# Side-chain swaps in a nanobody against an integrase family protein

The target is an integrase family protein from Gammaproteobacteria.

Target sequence: MAKSAYPTGVENHGGTLRIWFIYKGSRVRESLGVPDTPKNRKVAGELRASVCFSIKTGSFNYAAQFPDSPNLKRFGMESKEITVLELAE

Starting nanobody, numbered sequentially along the chain: EVQLVESGGGLVQAGGSLRLSCAASGFTDSDYGMGWYRQAPGKQRVVVASISERGKSRYPDSVKGRFTISRDNAKNTVYLQMNSLKPEDTAVYYCAKGFGGTAYFLHWGQGTQVTVSS

Computed backbone of the complex, before any changes:
Amino acid sequence: MAKSAYPTGVENHGGTLRIWFIYKGSRVRESLGVPDTPKNRKVAGELRASVCFSIKTGSFNYAAQFPDSPNLKRFGMESKEITVLELAE
Amino acid sequence: EVQLVESGGGLVQAGGSLRLSCAASGFTDSDYGMGWYRQAPGKQRVVVASISERGKSRYPDSVKGRFTISRDNAKNTVYLQMNSLKPEDTAVYYCAKGFGGTAYFLHWGQGTQVTVSS
């Protein structure tokens, strides 16, 4: 079998890495702002897996994870409600 | 490759101030966030400050107005100015580097102990 050059949900967009994942039934994309290197592809894949797991378990805080994301406005999560605060137990 | 070294911790009286430093090496990109965490005995590690790649800083209410994160890109160093310290601020403080502009923190240093006596 041929291995993909990119982990699941990781893509190059304009020279930097971007991930996509399902959030509230819709595909969303987040630009990471890192160059496309093999090391960064691996880390992006790990981040995506962590995000997907957090969504599945109900512990995902979108604004905390992606504090500068344009999607925060789309989801009504603009910065005034972002607290870096409690990674509650 | 990535190395983060915290310094500036110590023993201080309640009401006092400390400035923590985090010397960072092993990366040169400017498109990353940085954060400060603390962990008190028997507690989970919690974020007490972050600064995004675009310079936006964020704080929990428990430290807002008392703690200030800043960065000096020329020195590749991040600081945490802690004022009006309280005994409940006693913890090991860690700095952390984010992956690009995300709050996915990949590396932590050894930490620096801050102890606030009453």
């Amino acid at each position: 079998m041929a291995k993909s050059a990119y982990p699941t949900g990781v893509e190059n967009h304009g020279g930097t890495l971007r991930i996509w994942f399902i959030y509230k039934g819709s595909r969303v994309r987040e630009s990471l702002g890192v160059p496309d290197t093999p090391k960064n592809r691996k880390v992006a894949g790990e981040l995506r897996a962590s995000v997907c797991f957090s969504i599945k378990t109900g512990s995902f805080n979108y604004a905390a994870q992606f504090p500068d994301s344009p999607n925060l406005k789309r989801f009504g999560m603009e910065s005034k409600e972002i607290t870096v605060l409690e990674l509650a137990e | 490759e990535v190395q983060l070294v915290e310094s500036g911790g110590g023993l201080v009286q309640a009401g006092g101030s400390l400035r923590l430093s985090c010397a960072a090496s092993g990366f040169t990109d400017s498109d990353y966030g940085m954060g400060w965490y603390r962990q008190a005995p028997g507690k989970q590690r919690v974020v007490v400050a972050s600064i995004s790649e675009r310079g936006k800083s964020r704080y929990p209410d428990s430290v807002k107005g008392r703690f200030t994160i800043s960065r000096d890109n020329a020195k590749n160093t991040v600081y945490l100015q802690m004022n009006s310290l309280k005994p409940e601020d006693t913890a090991v403080y860690y700095c952390a580097k984010g992956f690009g502009g995300t709050a996915y923190f990949l590396h932590w240093g050894q930490g620096t102990q801050v102890t606030v006596s009453s």

All structures and effects on binding here are a computational model's best guesses, not measurements.

## G101A/Y104F

The modelled interface after G101A/Y104F is plausibly less stable than the starting one. In the binder's CDR3 loop, Gly101 makes a backbone-to-backbone hydrogen bond with target Leu32, while Tyr104 rests on Val43 and Leu47 in a target helix. The candidate cannot be placed reliably, so neither the added methyl nor the missing hydroxyl can be singled out. The starting design remains the current lead.

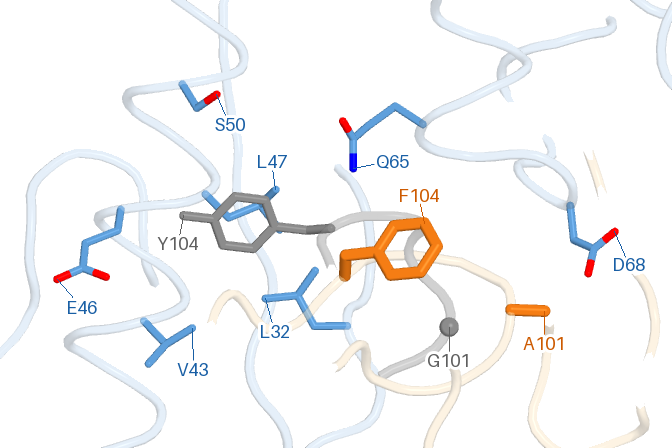
G101A/Y104F, with old side chains in gray, new ones in orange, and target residues including Leu32, Val43 and Leu47 in blue. In every panel, a dashed line is a polar contact in that particular model; a bond that most other predictions lack is treated as absent in the text.

## Y104I

A quick pass on Y104I predicts that it hurts binding. The binder gives up the ring that lies against target Val43 and Leu47, and no dependable pose emerges. Isoleucine is hydrophobic too, which suggests that this position needs something more, perhaps tyrosine's reach or flat shape.

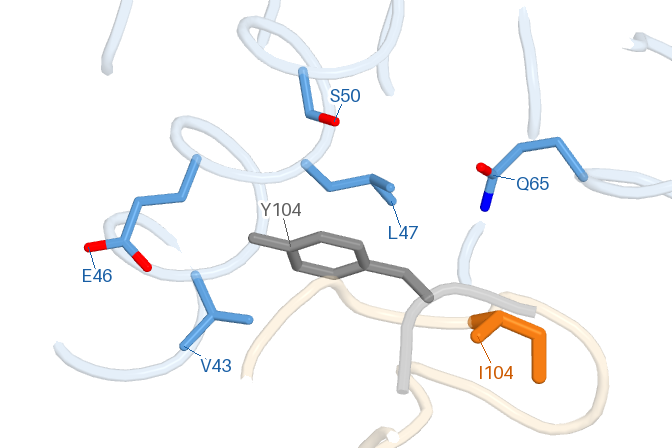
Y104I beside target Val43, Glu46, Leu47, Ser50 and Gln65.

## E53R

Consider E53R, which is predicted to improve binding greatly. Glu53, in the binder's CDR2, holds a negative charge close to the negative Asp68 of a target loop. Arg53 only grazes that aspartate, but its neighbors engage: binder Ser52 now sits against target Pro67, and binder Arg54 gains a hydrogen bond from its backbone to Asp68. With no salt bridge evident, relief of repulsion is the likely explanation. E53R is carried forward in the current lead.

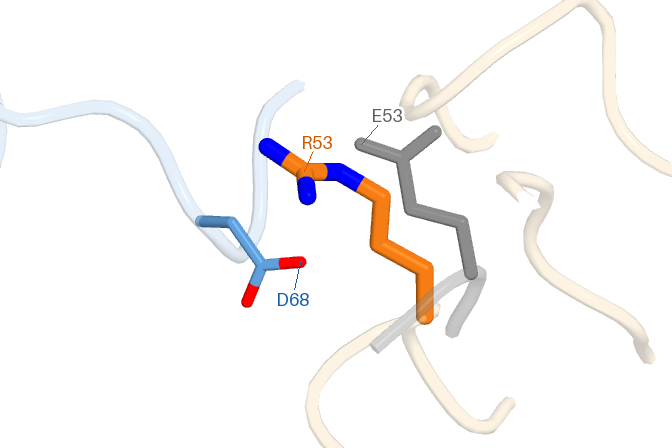
E53R beside target Asp68.

## S57T/A103P

After S57T/A103P, the interface is predicted to be far less stable. Binder Ser57 only brushes target Glu81, whereas binder Ala103 lies against target Gln65 and shares a backbone hydrogen bond with it. The candidate has no trustworthy pose. Proline lacks an amide hydrogen and restricts the backbone, so it could disrupt that pairing, although its effect is not separated from that of S57T.

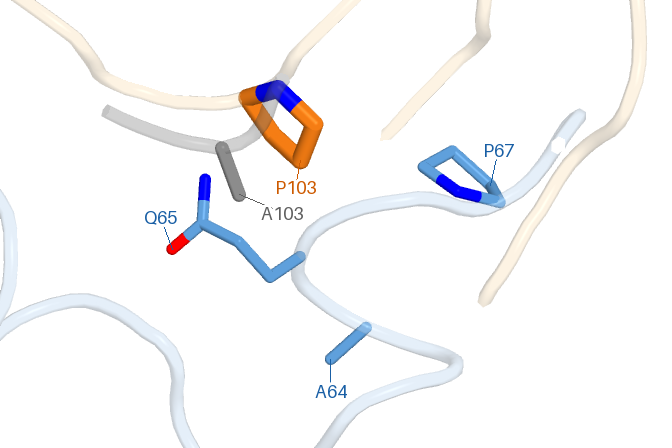
A103P beside target Ala64, Gln65 and Pro67.

## R54Y/G101V

On a quick pass, R54Y/G101V seems to hurt modelled binding badly. Both binder positions form hydrogen bonds through their backbones in the current lead, Arg54 to target Asp68 and Gly101 to target Leu32. No convincing arrangement appears after the swaps. Branched valine may not fit where glycine approaches the target, and losing a positive charge near Asp68 could also matter.

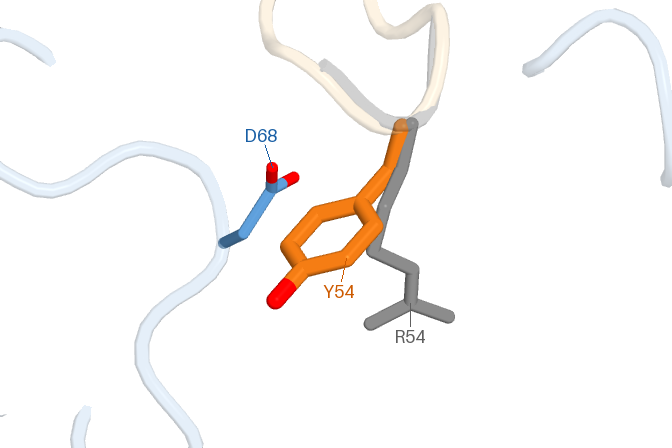
R54Y near target Asp68, with the candidate laid onto the earlier design's pose.

## F99I

Consider F99I, which tends to worsen computed binding. Binder Phe99 spans Leu32 and Val34 in a target loop and Asn40, Val43 and Ala44 in the adjoining helix. Ile99 reaches only Val34, and the nanobody adopts a different pose. A shorter side chain that branches next to the backbone seems unable to bridge this mostly nonpolar patch.

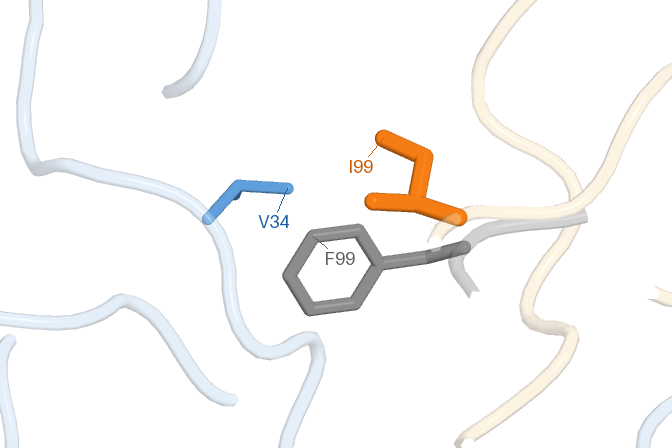
F99I near target Val34, with the old binder laid onto the new pose.

## G101L/A103K

The predicted interface after G101L/A103K is much less stable. Binder Gly101 and Ala103 pair their backbones with target Leu32 and Gln65, respectively, and with long side chains at both positions the placement becomes uncertain. Backbone pairing requires a close approach, so crowding is a reasonable inference, though either swap could be responsible.

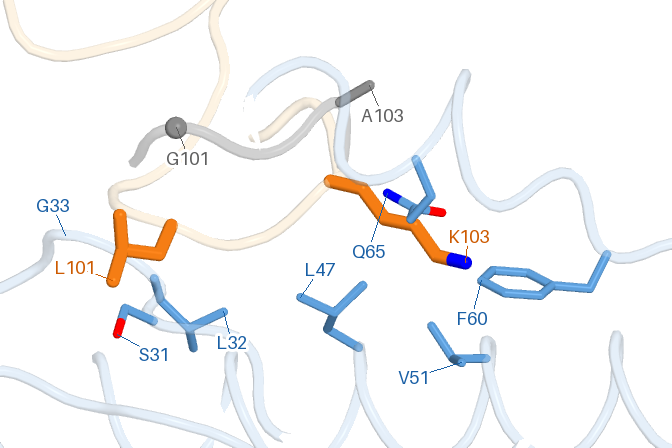
G101L/A103K laid onto the earlier design's pose, near target residues including Leu32, Leu47 and Gln65.

## R54K/Y104N

A quick look at R54K/Y104N predicts a large loss of binding. The nanobody sits differently, and its Lys54, though still positive, keeps none of arginine's steady contact with target Asp68. Binder Asn104 leaves target Val43 and Leu47 for Leu32 and Phe66, and hydrogen bonds to the backbone of target Ser31. A small polar amide is probably a poor substitute for a ring on that hydrophobic helix face, but the swaps are not tested apart.

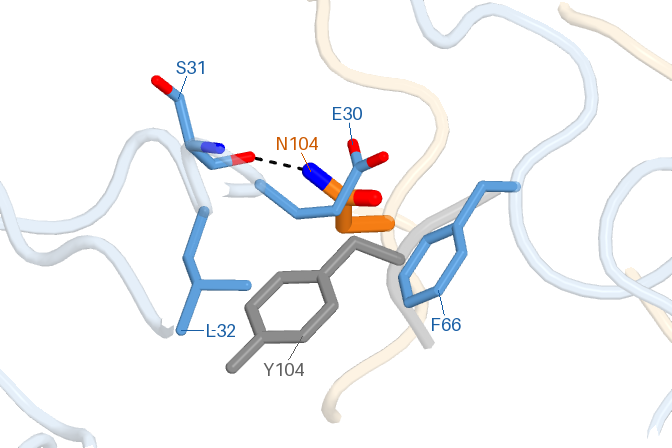
Y104N near target Glu30, Ser31, Leu32 and Phe66, with the old binder laid onto the new pose.

## A103F

Consider A103F, which is expected to weaken binding sharply. Binder Phe103 keeps the backbone pairing with target Gln65 and leans on target Pro67, but the pose shifts. Binder Thr102 gains hydrogen bonds to Gln65, and binder Pro60 meets target Glu81. Meanwhile, in CDR2, Ser52 comes off Pro67 and Arg54 loses its hold on Asp68. The ring appears to displace CDR2, at a cost the new contacts do not repay.

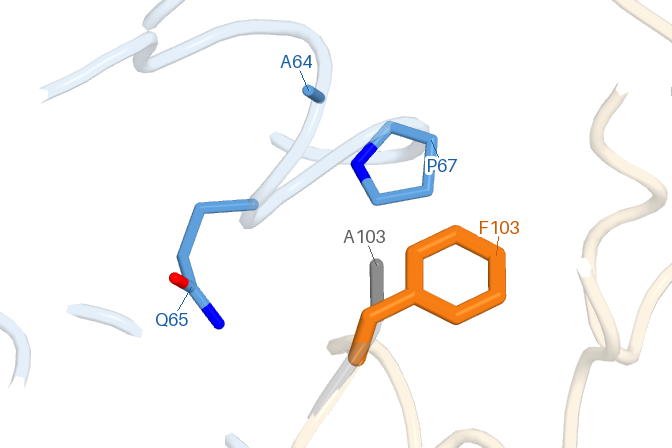
A103F beside target Ala64, Gln65 and Pro67.

## G33T/F99L

The modelled interface after G33T/F99L is plausibly more stable. In the binder's CDR1, Gly33 has no lasting contact, while Thr33 just reaches target Pro67. Binder Leu99 keeps target Val34, Val43 and Ala44 and trades Leu32 and Asn40 for Leu47, and binder Tyr104 adds contact with target Glu46. Leucine thus still bridges loop and helix, as isoleucine does not. Either swap may supply the gain, and both join E53R in the current lead.

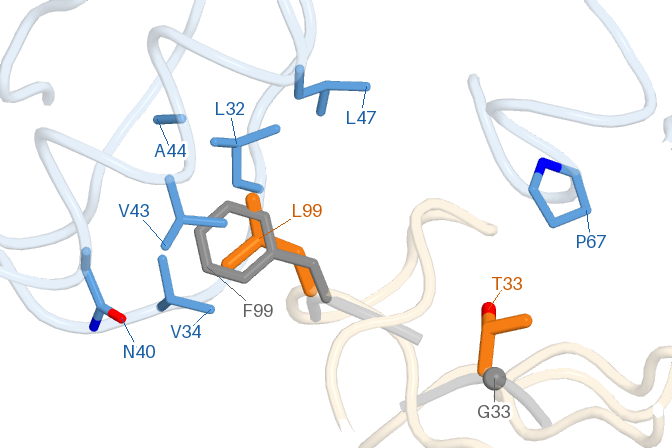
G33T/F99L with target Leu32, Val34, Asn40, Val43, Ala44, Leu47 and Pro67.

## Y59W/A103Y

At a quick pass, Y59W/A103Y seems to hurt predicted binding severely. Binder Tyr59 skims target Ile82, whereas Trp59 settles on Leu85. Binder Tyr103 keeps its backbone bond to target Gln65 but now lies against Ala64 and Pro67.

As the pose shifts, binder Asp29 and Ser30 pick up target Val34 and Gly33, while binder Leu99 loses target Ala44 and binder Tyr104 loses target Val43. The resemblance to A103F suggests that a ring at 103 pulls more useful contacts apart.

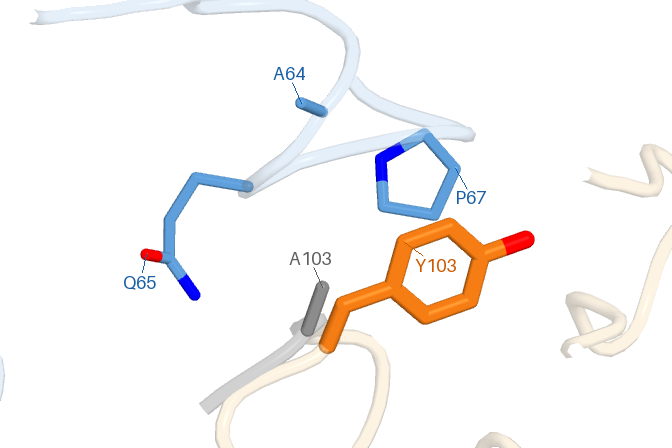
A103Y beside target Ala64, Gln65 and Pro67.

## T102Y/Y104L

Take T102Y/Y104L, which tends to worsen modelled binding greatly. In the current lead, binder Thr102 fits against target Leu47 and Phe66, and binder Tyr104 covers target Val43, Glu46 and Leu47. The candidate finds no reliable placement. It may overfill the first site, underfill the second, or both.

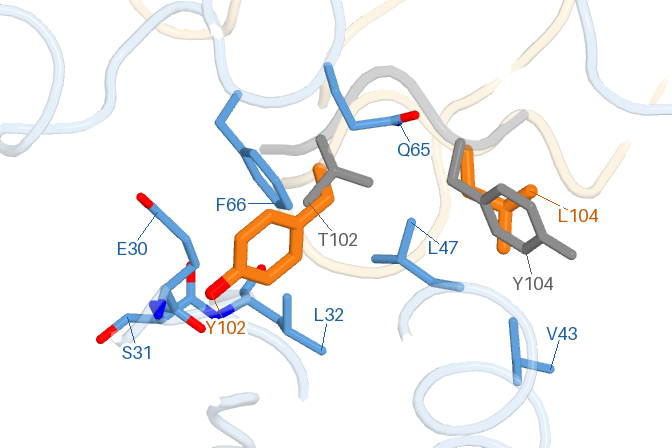
T102Y/Y104L laid onto the earlier design's pose, near target residues including Leu32, Val43, Leu47 and Phe66.

## S52Y

With S52Y, the computed interface is far less stable. Binder Tyr52 still touches target Pro67 but lacks serine's hydrogen bond to Asp68. CDR3 also loosens: Leu99 loses target Ala44, Thr102 loses target Leu47, and Ala103 loses a hydrogen bond to target Gln65. Both side chains carry a hydroxyl, but tyrosine's probably sits too far out to do the same job.

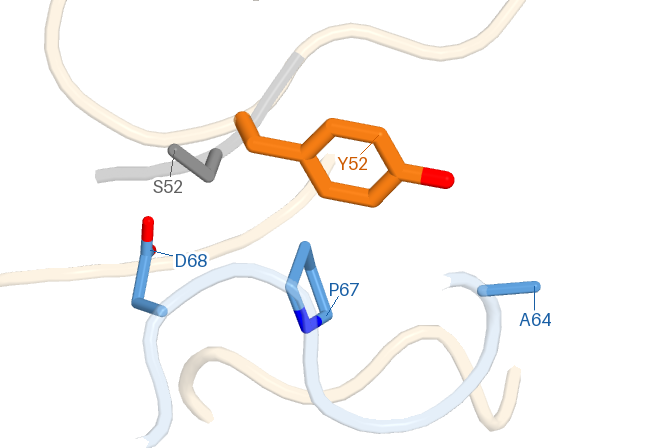
S52Y beside target Ala64, Pro67 and Asp68.

## R58N/Y104D

A quick pass on R58N/Y104D predicts much weaker binding. In a different pose, binder Asn58 retains target Ala63 and Ala64 but lacks arginine's contact with Ile82. Binder Asp104 has no consistent partner. A short acid is likely ill suited to tyrosine's place between the target's hydrophobic Val43 and Leu47 and acidic Glu46, although R58N may share the blame.

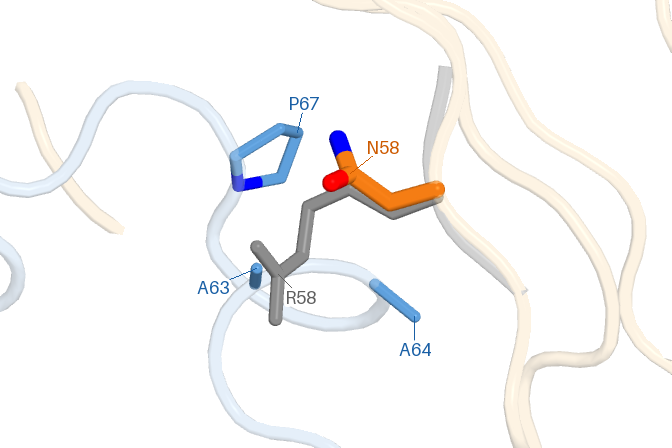
R58N near target Ala63, Ala64 and Pro67, with the old binder laid onto the new pose.

## R54S/T102D/F105Y

Consider R54S/T102D/F105Y, which is predicted to worsen binding by a wide margin. Beforehand, binder Arg54 contacts target Asp68, binder Thr102 meets target Leu47 and Phe66, and binder Phe105 rests on target Leu87. Afterward the pose is too uncertain to read. Burying aspartate against nonpolar residues is generally costly, which makes T102D a suspect without clearing the other swaps.

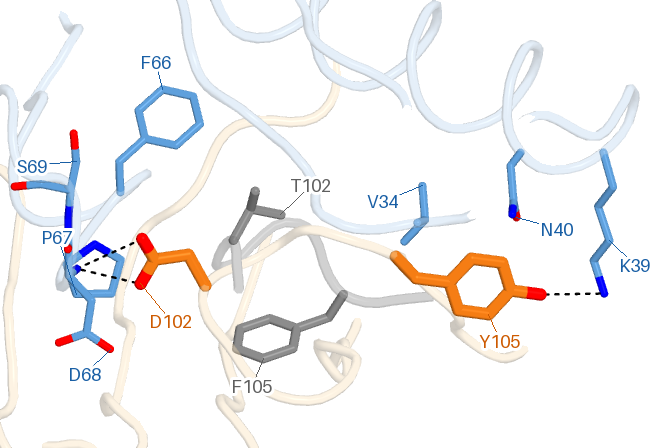
T102D/F105Y with target residues including Val34, Asn40, Phe66 and Asp68.

## T33A/L99I/Y104F

The modelled interface after T33A/L99I/Y104F is much less stable. The nanobody docks differently, with its Ala33 lightly touching target Pro67 and Asp68. Binder Ile99 again holds only target Val34, and binder Phe104 keeps just a glancing contact with target Leu47. Losing most of this packing on the helix probably explains the drop, though no single swap is isolated.

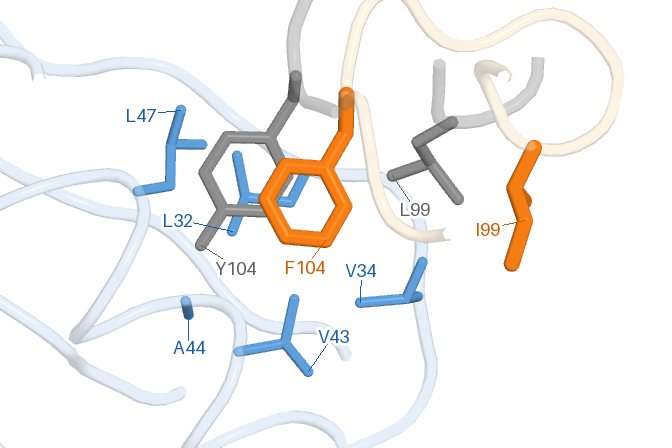
L99I/Y104F near target Leu32, Val34, Val43, Ala44 and Leu47, with the old binder laid onto the new pose.

## R54M/L99F/L106T

On a quick pass, R54M/L99F/L106T seems to help predicted binding. Binder Met54 preserves both the packing and the backbone hydrogen bond with target Asp68, so a positive charge looks dispensable here. The binder's restored Phe99 regains target Leu32 and Asn40 while giving up Leu47, and its Thr106 makes only faint contact with target Val43, where leucine packed.

The pose shifts, and binder Ala103 loses a hydrogen bond to target Gln65 while keeping the backbone pairing. These contacts do not clearly explain the gain. All three swaps enter the current lead.

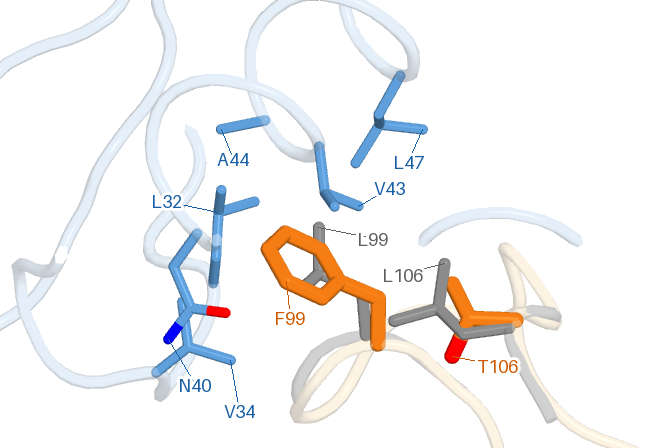
L99F/L106T with target Leu32, Val34, Asn40, Val43, Ala44 and Leu47.

## Y59W/F99Q/T102M

Take Y59W/F99Q/T102M, which tends to worsen computed binding sharply. Binder Tyr59 hardly reaches target Leu85, but binder Phe99 covers the patch around target Val34 and Val43, and binder Thr102 nestles against target Leu32, Leu47 and Phe66. The candidate yields no credible pose. Polar glutamine on that patch and a longer side chain at 102 are both possible causes.

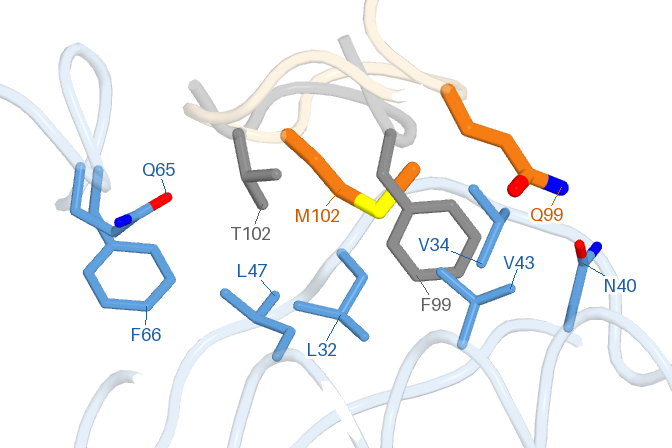
F99Q/T102M laid onto the earlier design's pose, near target residues including Leu32, Val34, Val43, Leu47 and Phe66.

## M54W

The predicted interface after M54W is plausibly as stable as before. Like methionine, binder Trp54 lies against target Asp68 and bonds to it through the backbone, while binder Ala103 regains a hydrogen bond to target Gln65. Position 54 may tolerate such different side chains because its hydrogen bond comes from the main chain. With no clear advantage, the swap is not kept.

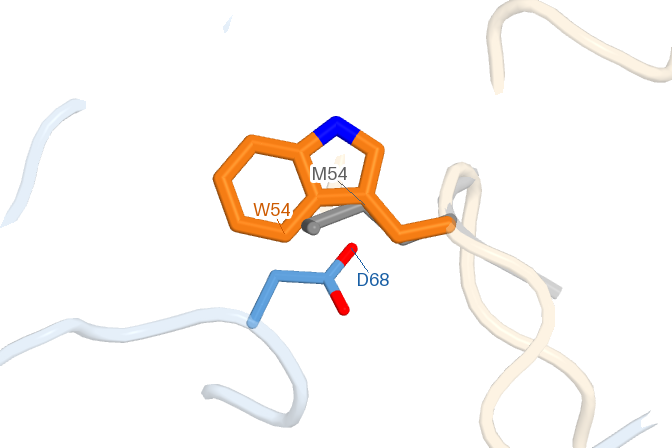
M54W beside target Asp68.

## The resulting design: G33T/E53R/R54M/L106T

The best design overall carries G33T/E53R/R54M/L106T, with position 99 back at its original phenylalanine. It is predicted to bind far better than the start, and its interface is modelled with confidence.

Final sequence: EVQLVESGGGLVQAGGSLRLSCAASGFTDSDYTMGWYRQAPGKQRVVVASISRMGKSRYPDSVKGRFTISRDNAKNTVYLQMNSLKPEDTAVYYCAKGFGGTAYFTHWGQGTQVTVSS

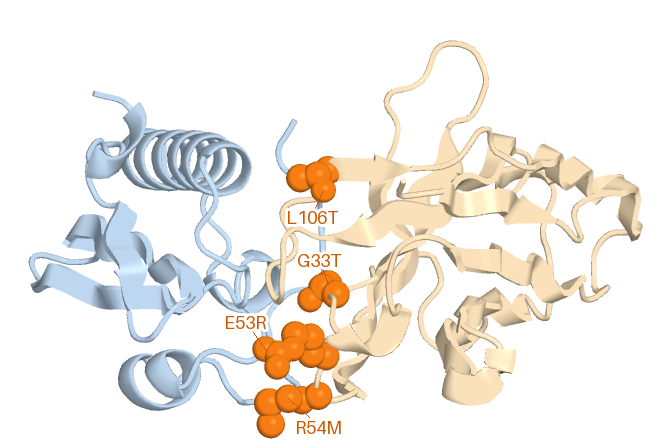
The whole final complex, with the target in pale blue, the binder in pale orange and the side chains that differ from the start as orange spheres.

## What this target wants from a binder

The predictions favor a CDR3 that covers the target's nonpolar surface around Leu32, Val34, Val43, Leu47 and Phe66. On the binder, that means phenylalanine or leucine at 99, compact threonine at 102 and tyrosine at 104. Small Gly101 and Ala103 appear to let the backbone pair with target Leu32 and Gln65 without disturbing the pose. The evidence for 101 and 102 comes only from combined swaps.

Around target Pro67 and Asp68, the predictions favor a CDR2 with a small hydrogen-bonding serine at 52 and arginine in place of an acid at 53. In the final model, the backbones of binder Arg53 and Met54 bond to Asp68, binder Lys56 bonds to the backbone of Pro67, and binder Arg58 rests on target Ala63 and Ala64. Position 54 accepts methionine or tryptophan about equally. Binder Thr33 and Thr106 arrive in improved candidates, but their individual worth is unknown.

The predictions argue against a negative charge facing target Asp68, a bulky ring at binder position 52 or 103, isoleucine at 99, and every replacement tried for Tyr104. Fresh contacts elsewhere do not seem to pay when they loosen the binder's hold on the hydrophobic helix face or the Asp68 loop.